Editing a minibinder against a Streptomyces DsbA family protein

Our starting design is a helical minibinder of 82 residues, seated against several helices and loops of a DsbA family protein from Streptomyces nitrosporeus. Every structure and every change in binding described here is computed, not measured.

The target: MSDSTSAAPVVLDAWFDLECPDCHQALTDVHALRARYGDRLEIRLRHFPLEKHKHAYAAAQAAEEAVAQGLGWPYAEAVLARTAGLARGGEPVLLEVARRLGLDAEEFDTALIDGRHLLIVDADQAEGKAIGVTGTPTYVIGDQRLDGGKSQEGLRARIEEIADRLLADRD

The starting binder: MSEHKLDRAIENIFEVLAEAYPEEELEEVFRFLEEELLRNPFQRRKLREIYPDLSDEEIERRFREIHRLTMGNFLENLRRRR

Here is the predicted structure of the unmutated complex.
Amino acid sequence: MSDSTSAAPVVLDAWFDLECPDCHQALTDVHALRARYGDRLEIRLRHFPLEKHKHAYAAAQAAEEAVAQGLGWPYAEAVLARTAGLARGGEPVLLEVARRLGLDAEEFDTALIDGRHLLIVDADQAEGKAIGVTGTPTYVIGDQRLDGGKSQEGLRARIEEIADRLLADRD
Amino acid sequence: MSEHKLDRAIENIFEVLAEAYPEEELEEVFRFLEEELLRNPFQRRKLREIYPDLSDEEIERRFREIHRLTMGNFLENLRRRR
């Protein structure tokens, strides 16, 4: 039915490292953007584990297992609340978060061992590097890359400006 | 999983998310979670297993009722603990 169409959501790619305290800080912006735009903005978790974060690569794979079990963002948010604990404790912290969320923690452990999500994480990291991501959080919306790795001041307002323009242009 | 366990599963997610956000943001976080879970094909399949004889519309209505009641109870209990 031609008059029932609606525009696809504007996509915001959020390039996060799940061991990064700045990405935990960014959750306030993620929440505010969700509240403002609802289903007109799709915020996608894109993996960019930093070399300096010993457990970030495992955390990214664990988040993809949570996606497979239907709780991707809640899992990632929970891990981000525990970045200091993850840094000290490693993979046991990832399994504990899965258990608390009622996810199948044995499947998480298996997934980390067999590497079933490695290609997704590697593909994200490679794409992030190719488009110039060097720190986290980094956002991509439309053709704009917005770096939050040194400072997140004014970043949400810039995202909103771009989102509003893209939504207006689609009409 | 049975319907009896659905409110506990939702409460577990609330407990975990409450650690990620300031308390004043939690109600809106949980409202967004309601929509996120209903859009997720894996979560919808789990709901159909709980309610094999209900239509998709009836399943959605029942889930929203349970989610919202669980949220109200959770937030009330959280305020009492300080």

On the binder's first helix, Ile13, Val16 and Leu17 cover a hydrophobic patch formed by target Leu71, Pro74, Ala78 and Leu101, and just past that helix Tyr21 hydrogen-bonds to target Glu77. The second helix runs along target His31 and Arg34, and the third meets the target's turn from Ala68 to Gly70. All edits are in the binder. Each variant is built on and compared with the template, meaning the best design so far.

1. Binder Glu25 rests on target His31, Phe32 on target Arg34, and Phe42 on target Ala68, Gln69 and Gly70. Does E25D/F32R/F42L compromise binding? No, it is a predicted improvement, and it becomes the template. Asp25 keeps its predecessor's partner, Arg32 only grazes the target, and Leu42 holds on to target Gln69 and Gly70. Binder Glu36 also gains a salt bridge to target Arg34, which may help, though no single edit can take the credit.

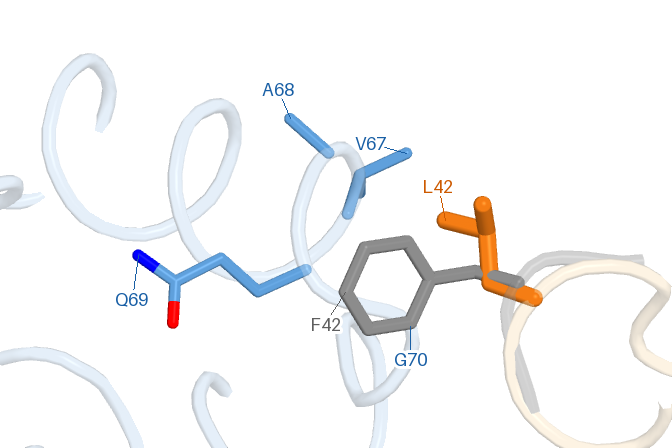
F42L beside target Ala68, Gln69 and Gly70, with the old side chain in gray, the new one in orange and target residues in blue. Here and below, any dashes link polar atoms that lie close in one sampled model; the discussion ignores those that don't recur across predictions.

2. Binder Ala20, at the end of the first helix, makes a backbone hydrogen bond to target His24. Is A20H a neutral change for binding? No, it is predicted to be highly detrimental, and the template stays. The binder can no longer be placed reliably on the target. A ring probably needs more room than the site of this methyl group offers.

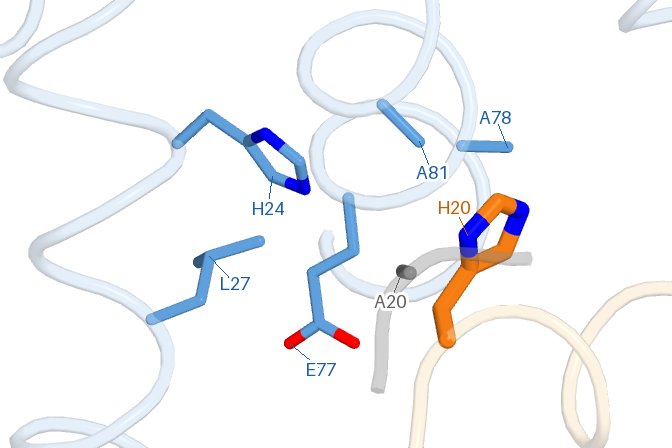
A20H among target His24, Glu77, Ala78 and Ala81.

3. Binder Val16 lies against target Ala78, Arg100 and Leu101, and Asp25 against target His31. Following V16I/D25E, how does the binder compare with the template? It is predicted to bind far worse. Both positions keep their partners, while Ile16 adds target Arg82 and Val97, and Glu25 hydrogen-bonds to target Thr28. These contacts do not explain the loss, and they show that touching more of the target is no guarantee of improvement.

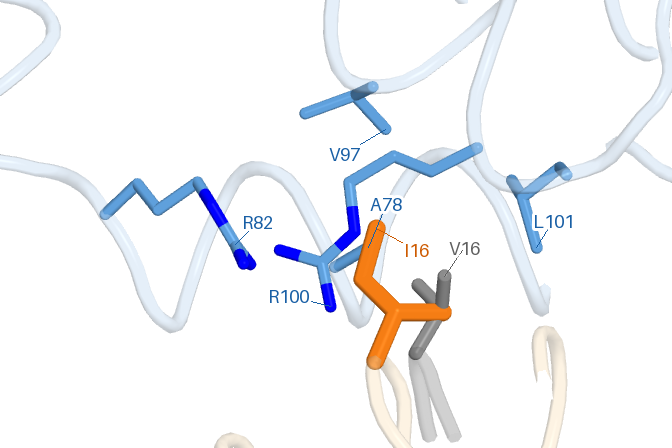
V16I with target Ala78, Arg82, Val97, Arg100 and Leu101.

4. Back to binder Ala20 and its backbone bond to target His24. Would you keep the A20F variant or drop it? Drop it; predicted binding suffers badly, and no dependable arrangement of the complex emerges. Since a nonpolar ring fails as the polar histidine does, bulk looks a likelier cause than polarity.

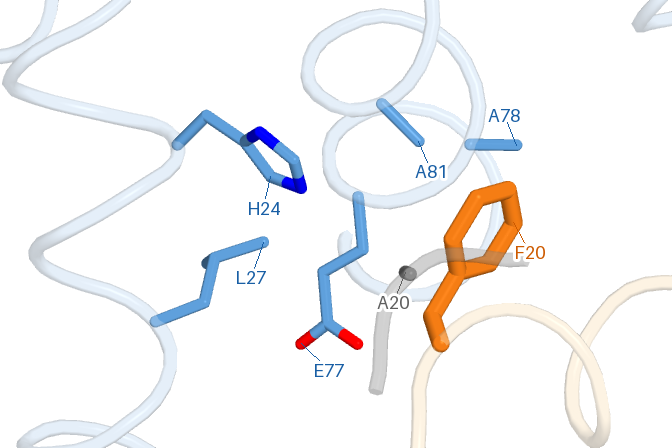
A20F among target His24, Leu27, Glu77 and Ala81.

5. In the third helix, binder Gln43 hydrogen-bonds to the backbone of target Gly70. If Q43F goes in, is the complex more or less stable? Much less stable, by the prediction. Phe43 finds no lasting partner, and binder Leu42 loses its contact with target Gly70. A phenyl ring cannot replace an amide's hydrogen bond, which plausibly pins this end of the binder to the target.

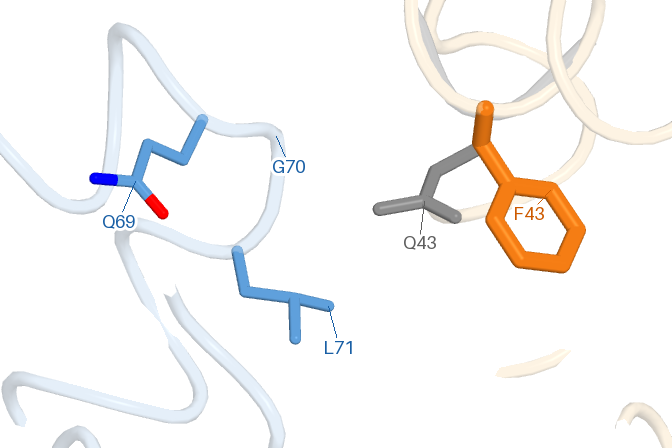
Q43F next to target Gln69, Gly70 and Leu71.

6. Binder Asn12, in the first helix, just brushes target Arg100. Does N12K compromise binding relative to the template? Yes, the modelled binding weakens. Lys12 makes only glancing contact with target Arg100 and Gly102. It likely brings a positive charge close to the arginine without adding enough packing to offset the repulsion.

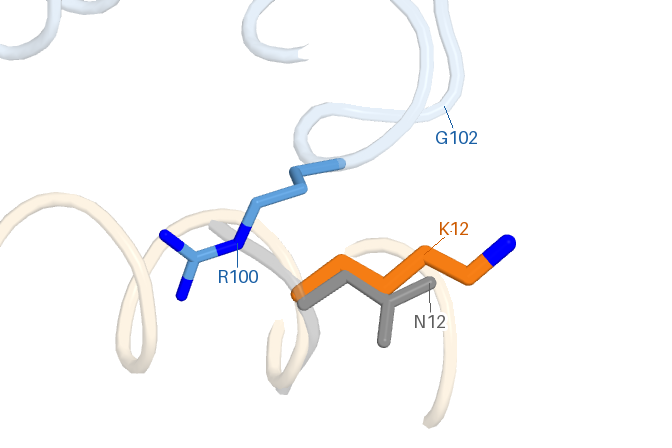
N12K near target Arg100 and Gly102.

7. In the second helix, binder Glu28 leans on target His31 and Ala35, while Leu37 skims target Leu71. Is E28Y/L37K neutral as far as binding goes? No, it is computed to be very damaging. The binder's position becomes uncertain, so we have no new contacts to read. The bulky ring, the added positive charge or both could be responsible.

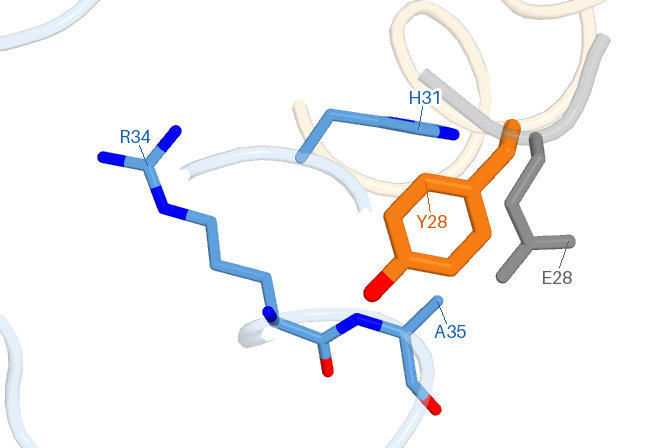
E28Y with target His31, Arg34 and Ala35.

8. Binder Glu15 lightly touches target Arg100, binder Arg31 has no regular target partner, and binder Arg39 forms a salt bridge with target Asp39. After E15R/R31D/R39Q, how does the binder compare? It is expected to bind worse than the template. Gln39 merely grazes the aspartate, Arg15 remains near the target's arginine, and Asp31 stays out of the interface. The lost bridge and the neighbouring like charges are both reasonable suspects.

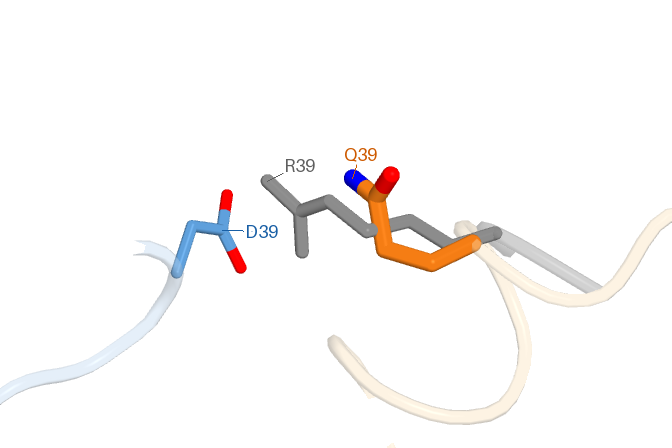
R39Q opposite target Asp39.

9. Binder Ala20 still makes its backbone hydrogen bond to target His24. Would you keep A20V or drop it? Keep it; predicted binding improves, and this is the new template. Val20 nestles against target Glu77 and Ala81, although binder Val16 loses target Ala78 and binder Tyr21 loses target Leu27. The site seems to have room for a little more than alanine, and valine can fill it without the crowding a ring would cause.

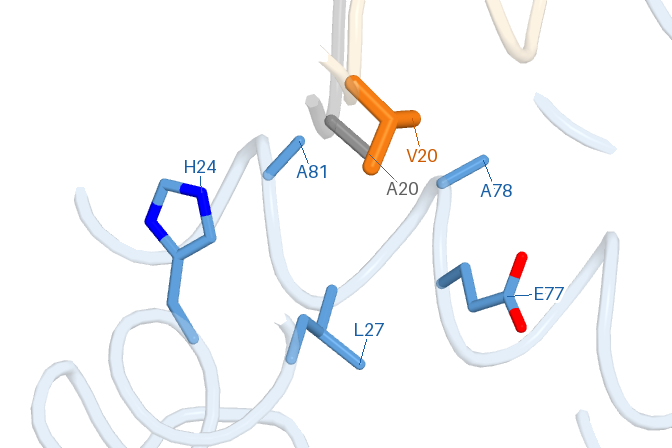
A20V among target His24, Glu77, Ala78 and Ala81.

10. Binder Glu19 forms salt bridges with target Arg82 and Arg100, and Leu33 just reaches target Pro74. With E19D/L33F, is the complex more or less stable? Far less stable in the model. Asp19 keeps the bridges, Phe33 presses on the proline, and Val16 regains target Ala78, but Val20 leaves target Ala81 and Leu42 leaves target Gly70. The shorter acid or the larger ring may shift how the whole binder sits.

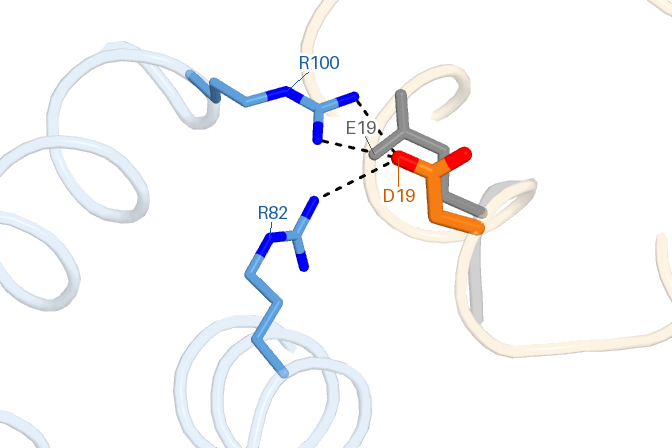
E19D with target Arg82 and Arg100.

11. Binder Glu28 contacts target His31 and Ala35, and Gln43 bonds to the backbone of target Gly70. Does E28M/Q43F compromise binding? Yes, the predicted loss is large. Met28 keeps the same neighbours, but Phe43 makes no consistent contact and Leu42 again slips off target Gly70. Q43F alone does similar harm on the earlier template, so it is probably the main cause.

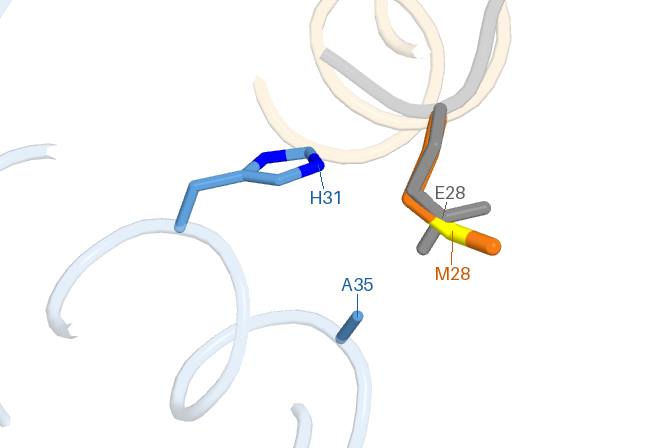
E28M beside target His31 and Ala35.

12. Binder Leu33, in the second helix, has only a faint contact with target Pro74. Is L33T a neutral change? No, it is strongly detrimental to modelled binding. Thr33 has no steady hold on the target, and over on the first helix Ile13 loses target Leu101 and Val20 loses target Ala81. Leucine may brace the binder's helices in their binding arrangement, a job that needs the proper shape as well as hydrophobicity. That would also fit the variant containing L33F.

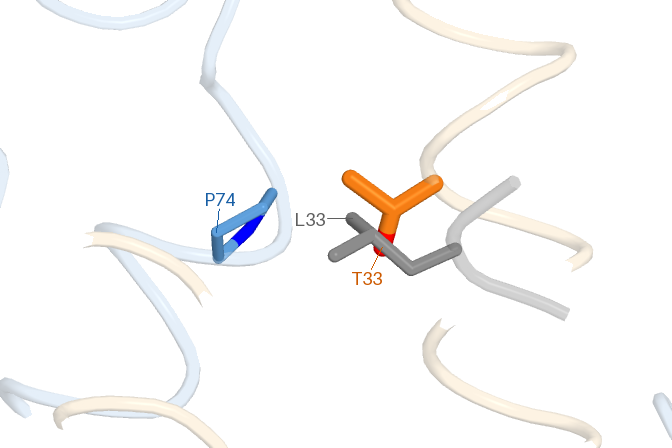
L33T near target Pro74.

13. Binder Val20 sits on target Glu77 and Ala81, Leu37 grazes target Leu71, and Leu42 now lies on target Ala68 and Gly70. Following V20L/L37E/L42F, how does the binder compare with the template? Its predicted binding is far worse, with no trustworthy placement on the target. Leucine may overfill position 20, as the rings appear to, but the other edits could contribute.

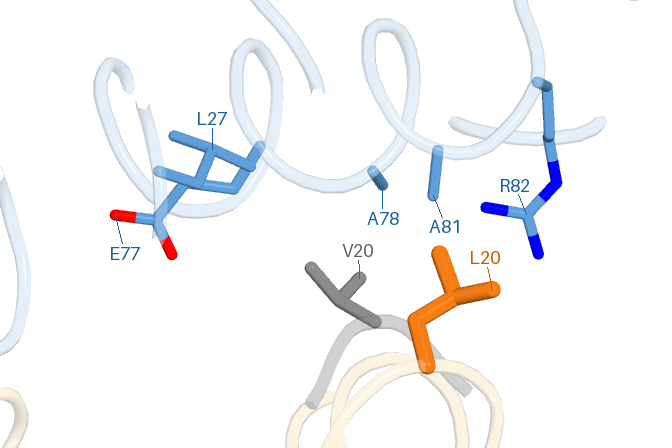
V20L, laid onto the earlier design's pose, with target Glu77, Ala78, Ala81 and Arg82.

14. Binder Glu19 pairs with target Arg82 and Arg100. Binder Glu36 by now only brushes target Arg34, as the binder's loop residue Asn40 does target Gly70. Would you keep E19S/E36Y/N40L or drop it? Drop it; computed binding falls steeply, and the bound position is unresolved. Serine cannot form salt bridges, which is a plausible cause, though this variant does not isolate it.

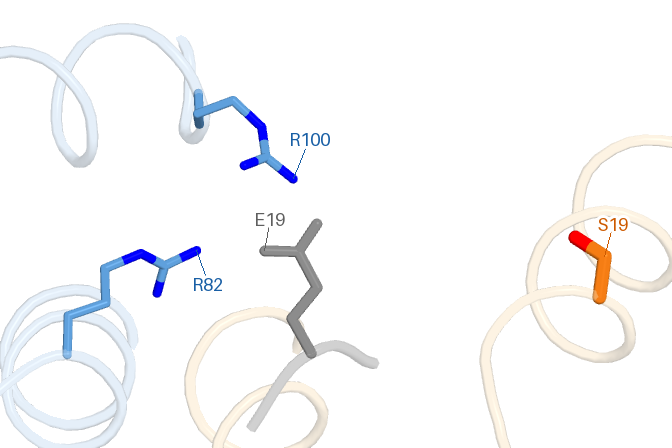
E19S, overlaid on the earlier design's pose, with target Arg82 and Arg100.

15. Binder Glu28 still rests on target His31 and Ala35, with Leu37 at the fringe of target Leu71. If E28A/L37Q goes in, is the complex more or less stable? It is predicted to be about equally stable, so the template is unchanged. Ala28 scarcely reaches target His31, and Gln37 has no persistent contact. Neither original side chain seems essential, which suggests that trouble from other edits here would come from what they introduce.

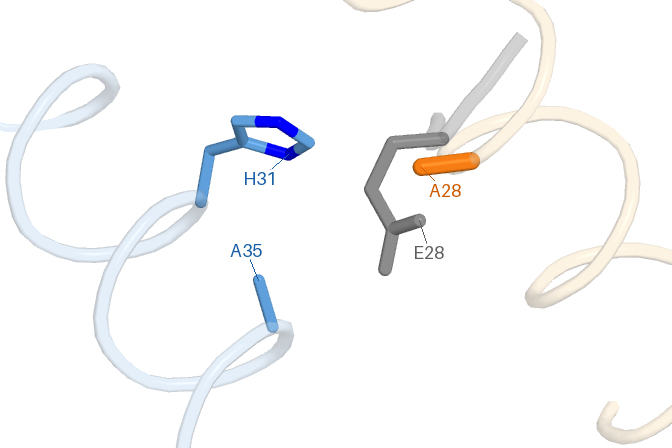
E28A beside target His31 and Ala35.

16. Binder Arg32 now lies along target Arg34 and Ala35, and Leu42 against target Ala68 and Gly70. Does R32Y/L42R compromise binding? No, the prediction improves, and this variant becomes the template. Tyr32 rests on target Arg34, while Arg42 spans target Ala68 to Gly70 and hydrogen-bonds to the Ala68 backbone. Binder Glu28 trades packing for a hydrogen bond with target His31, Asn40 settles onto target Gly70, and Arg39 loses its salt bridge to target Asp39. Removing a positive charge beside an arginine and giving the turn a hydrogen-bond donor could each help, but we cannot separate their shares.

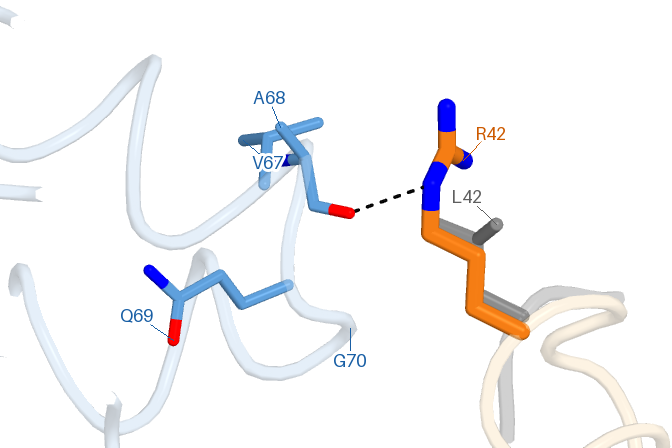
L42R with target Val67, Ala68, Gln69 and Gly70.

17. Binder Glu15 makes slight contact with target Arg100, and Glu36 with target Trp73 and Pro74. Is E15Y/E36P neutral for binding? No, it is predicted to do severe harm, and the binder finds no clear seat. Proline lacks the backbone hydrogen a helix relies on, so it may distort the second helix, although the tyrosine cannot be cleared of blame.

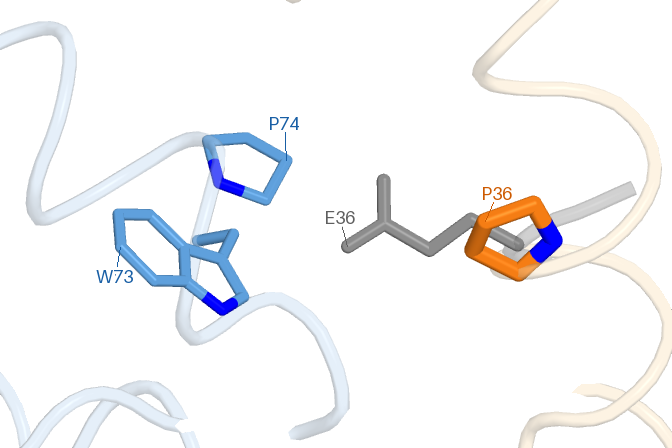
E36P, placed on the earlier design's pose, with target Trp73 and Pro74.

18. Binder Tyr32 lies on target Arg34, Glu36 skims target Trp73 and Pro74, and Lys46 hydrogen-bonds to the backbone of target Gln69. Following Y32R/E36R/K46Q, how does the binder compare with the template? It is expected to bind far worse, and it cannot be positioned with confidence. Earlier templates tolerate Arg32, so the likelier problems are a second arginine near target Arg34, the loss of the lysine, or the combination.

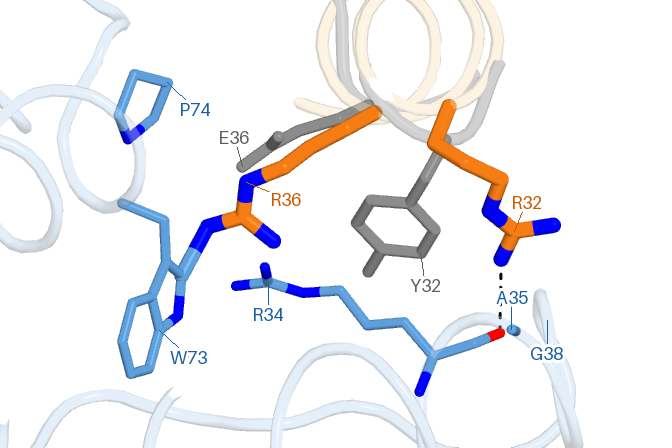
E36R and Y32R with target Arg34, Ala35, Trp73 and Pro74.

The best design overall is variant 16, which carries A20V/E25D/F32Y/F42R relative to the start. It is predicted to bind far better than the starting design, and its interface is modelled with confidence.

Its sequence: MSEHKLDRAIENIFEVLAEVYPEEDLEEVFRYLEEELLRNPRQRRKLREIYPDLSDEEIERRFREIHRLTMGNFLENLRRRR

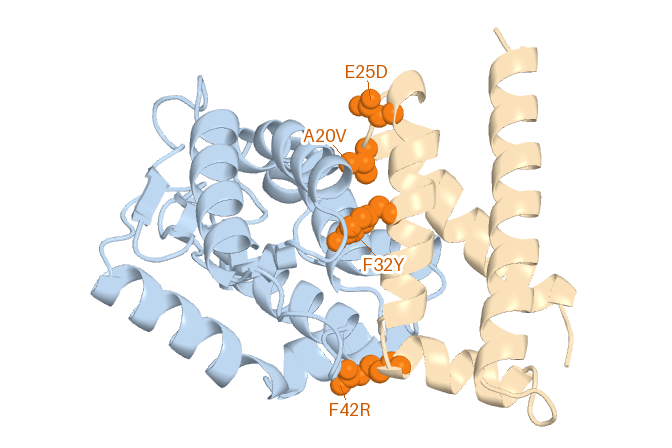
The whole final complex, with the target in pale blue, the binder in pale orange and the side chains that differ from the start as orange spheres.

So what does this target want from a binder? Along the first helix, the predictions favor hydrophobic side chains at binder positions 13, 16 and 17, covering target Leu71, Pro74 and Leu101, with glutamate at 19 facing target Arg82 and Arg100. Position 20 does best with a compact valine, the only gain traced to a single edit. Binder Tyr21, Asp25, Glu28 and Val29 gather around target His31, and the tyrosine also bonds to target Glu77. Positions 13, 17, 21 and 29 are never edited, so their roles rest on modelled contacts alone.

Farther along the binder, the predictions favor tyrosine at 32 against target Arg34, leucine retained at 33, and hydrogen-bond donors at 40, 42, 43 and 46 for the target's backbone from Ala68 to Gly70. They disfavor rings at 20, phenylalanine in place of Gln43, threonine at 33 and lysine at 12, near target Arg100. With less certainty, because the edits come in groups, they also argue against enlarging Val16, shortening Glu19 or putting proline into the second helix.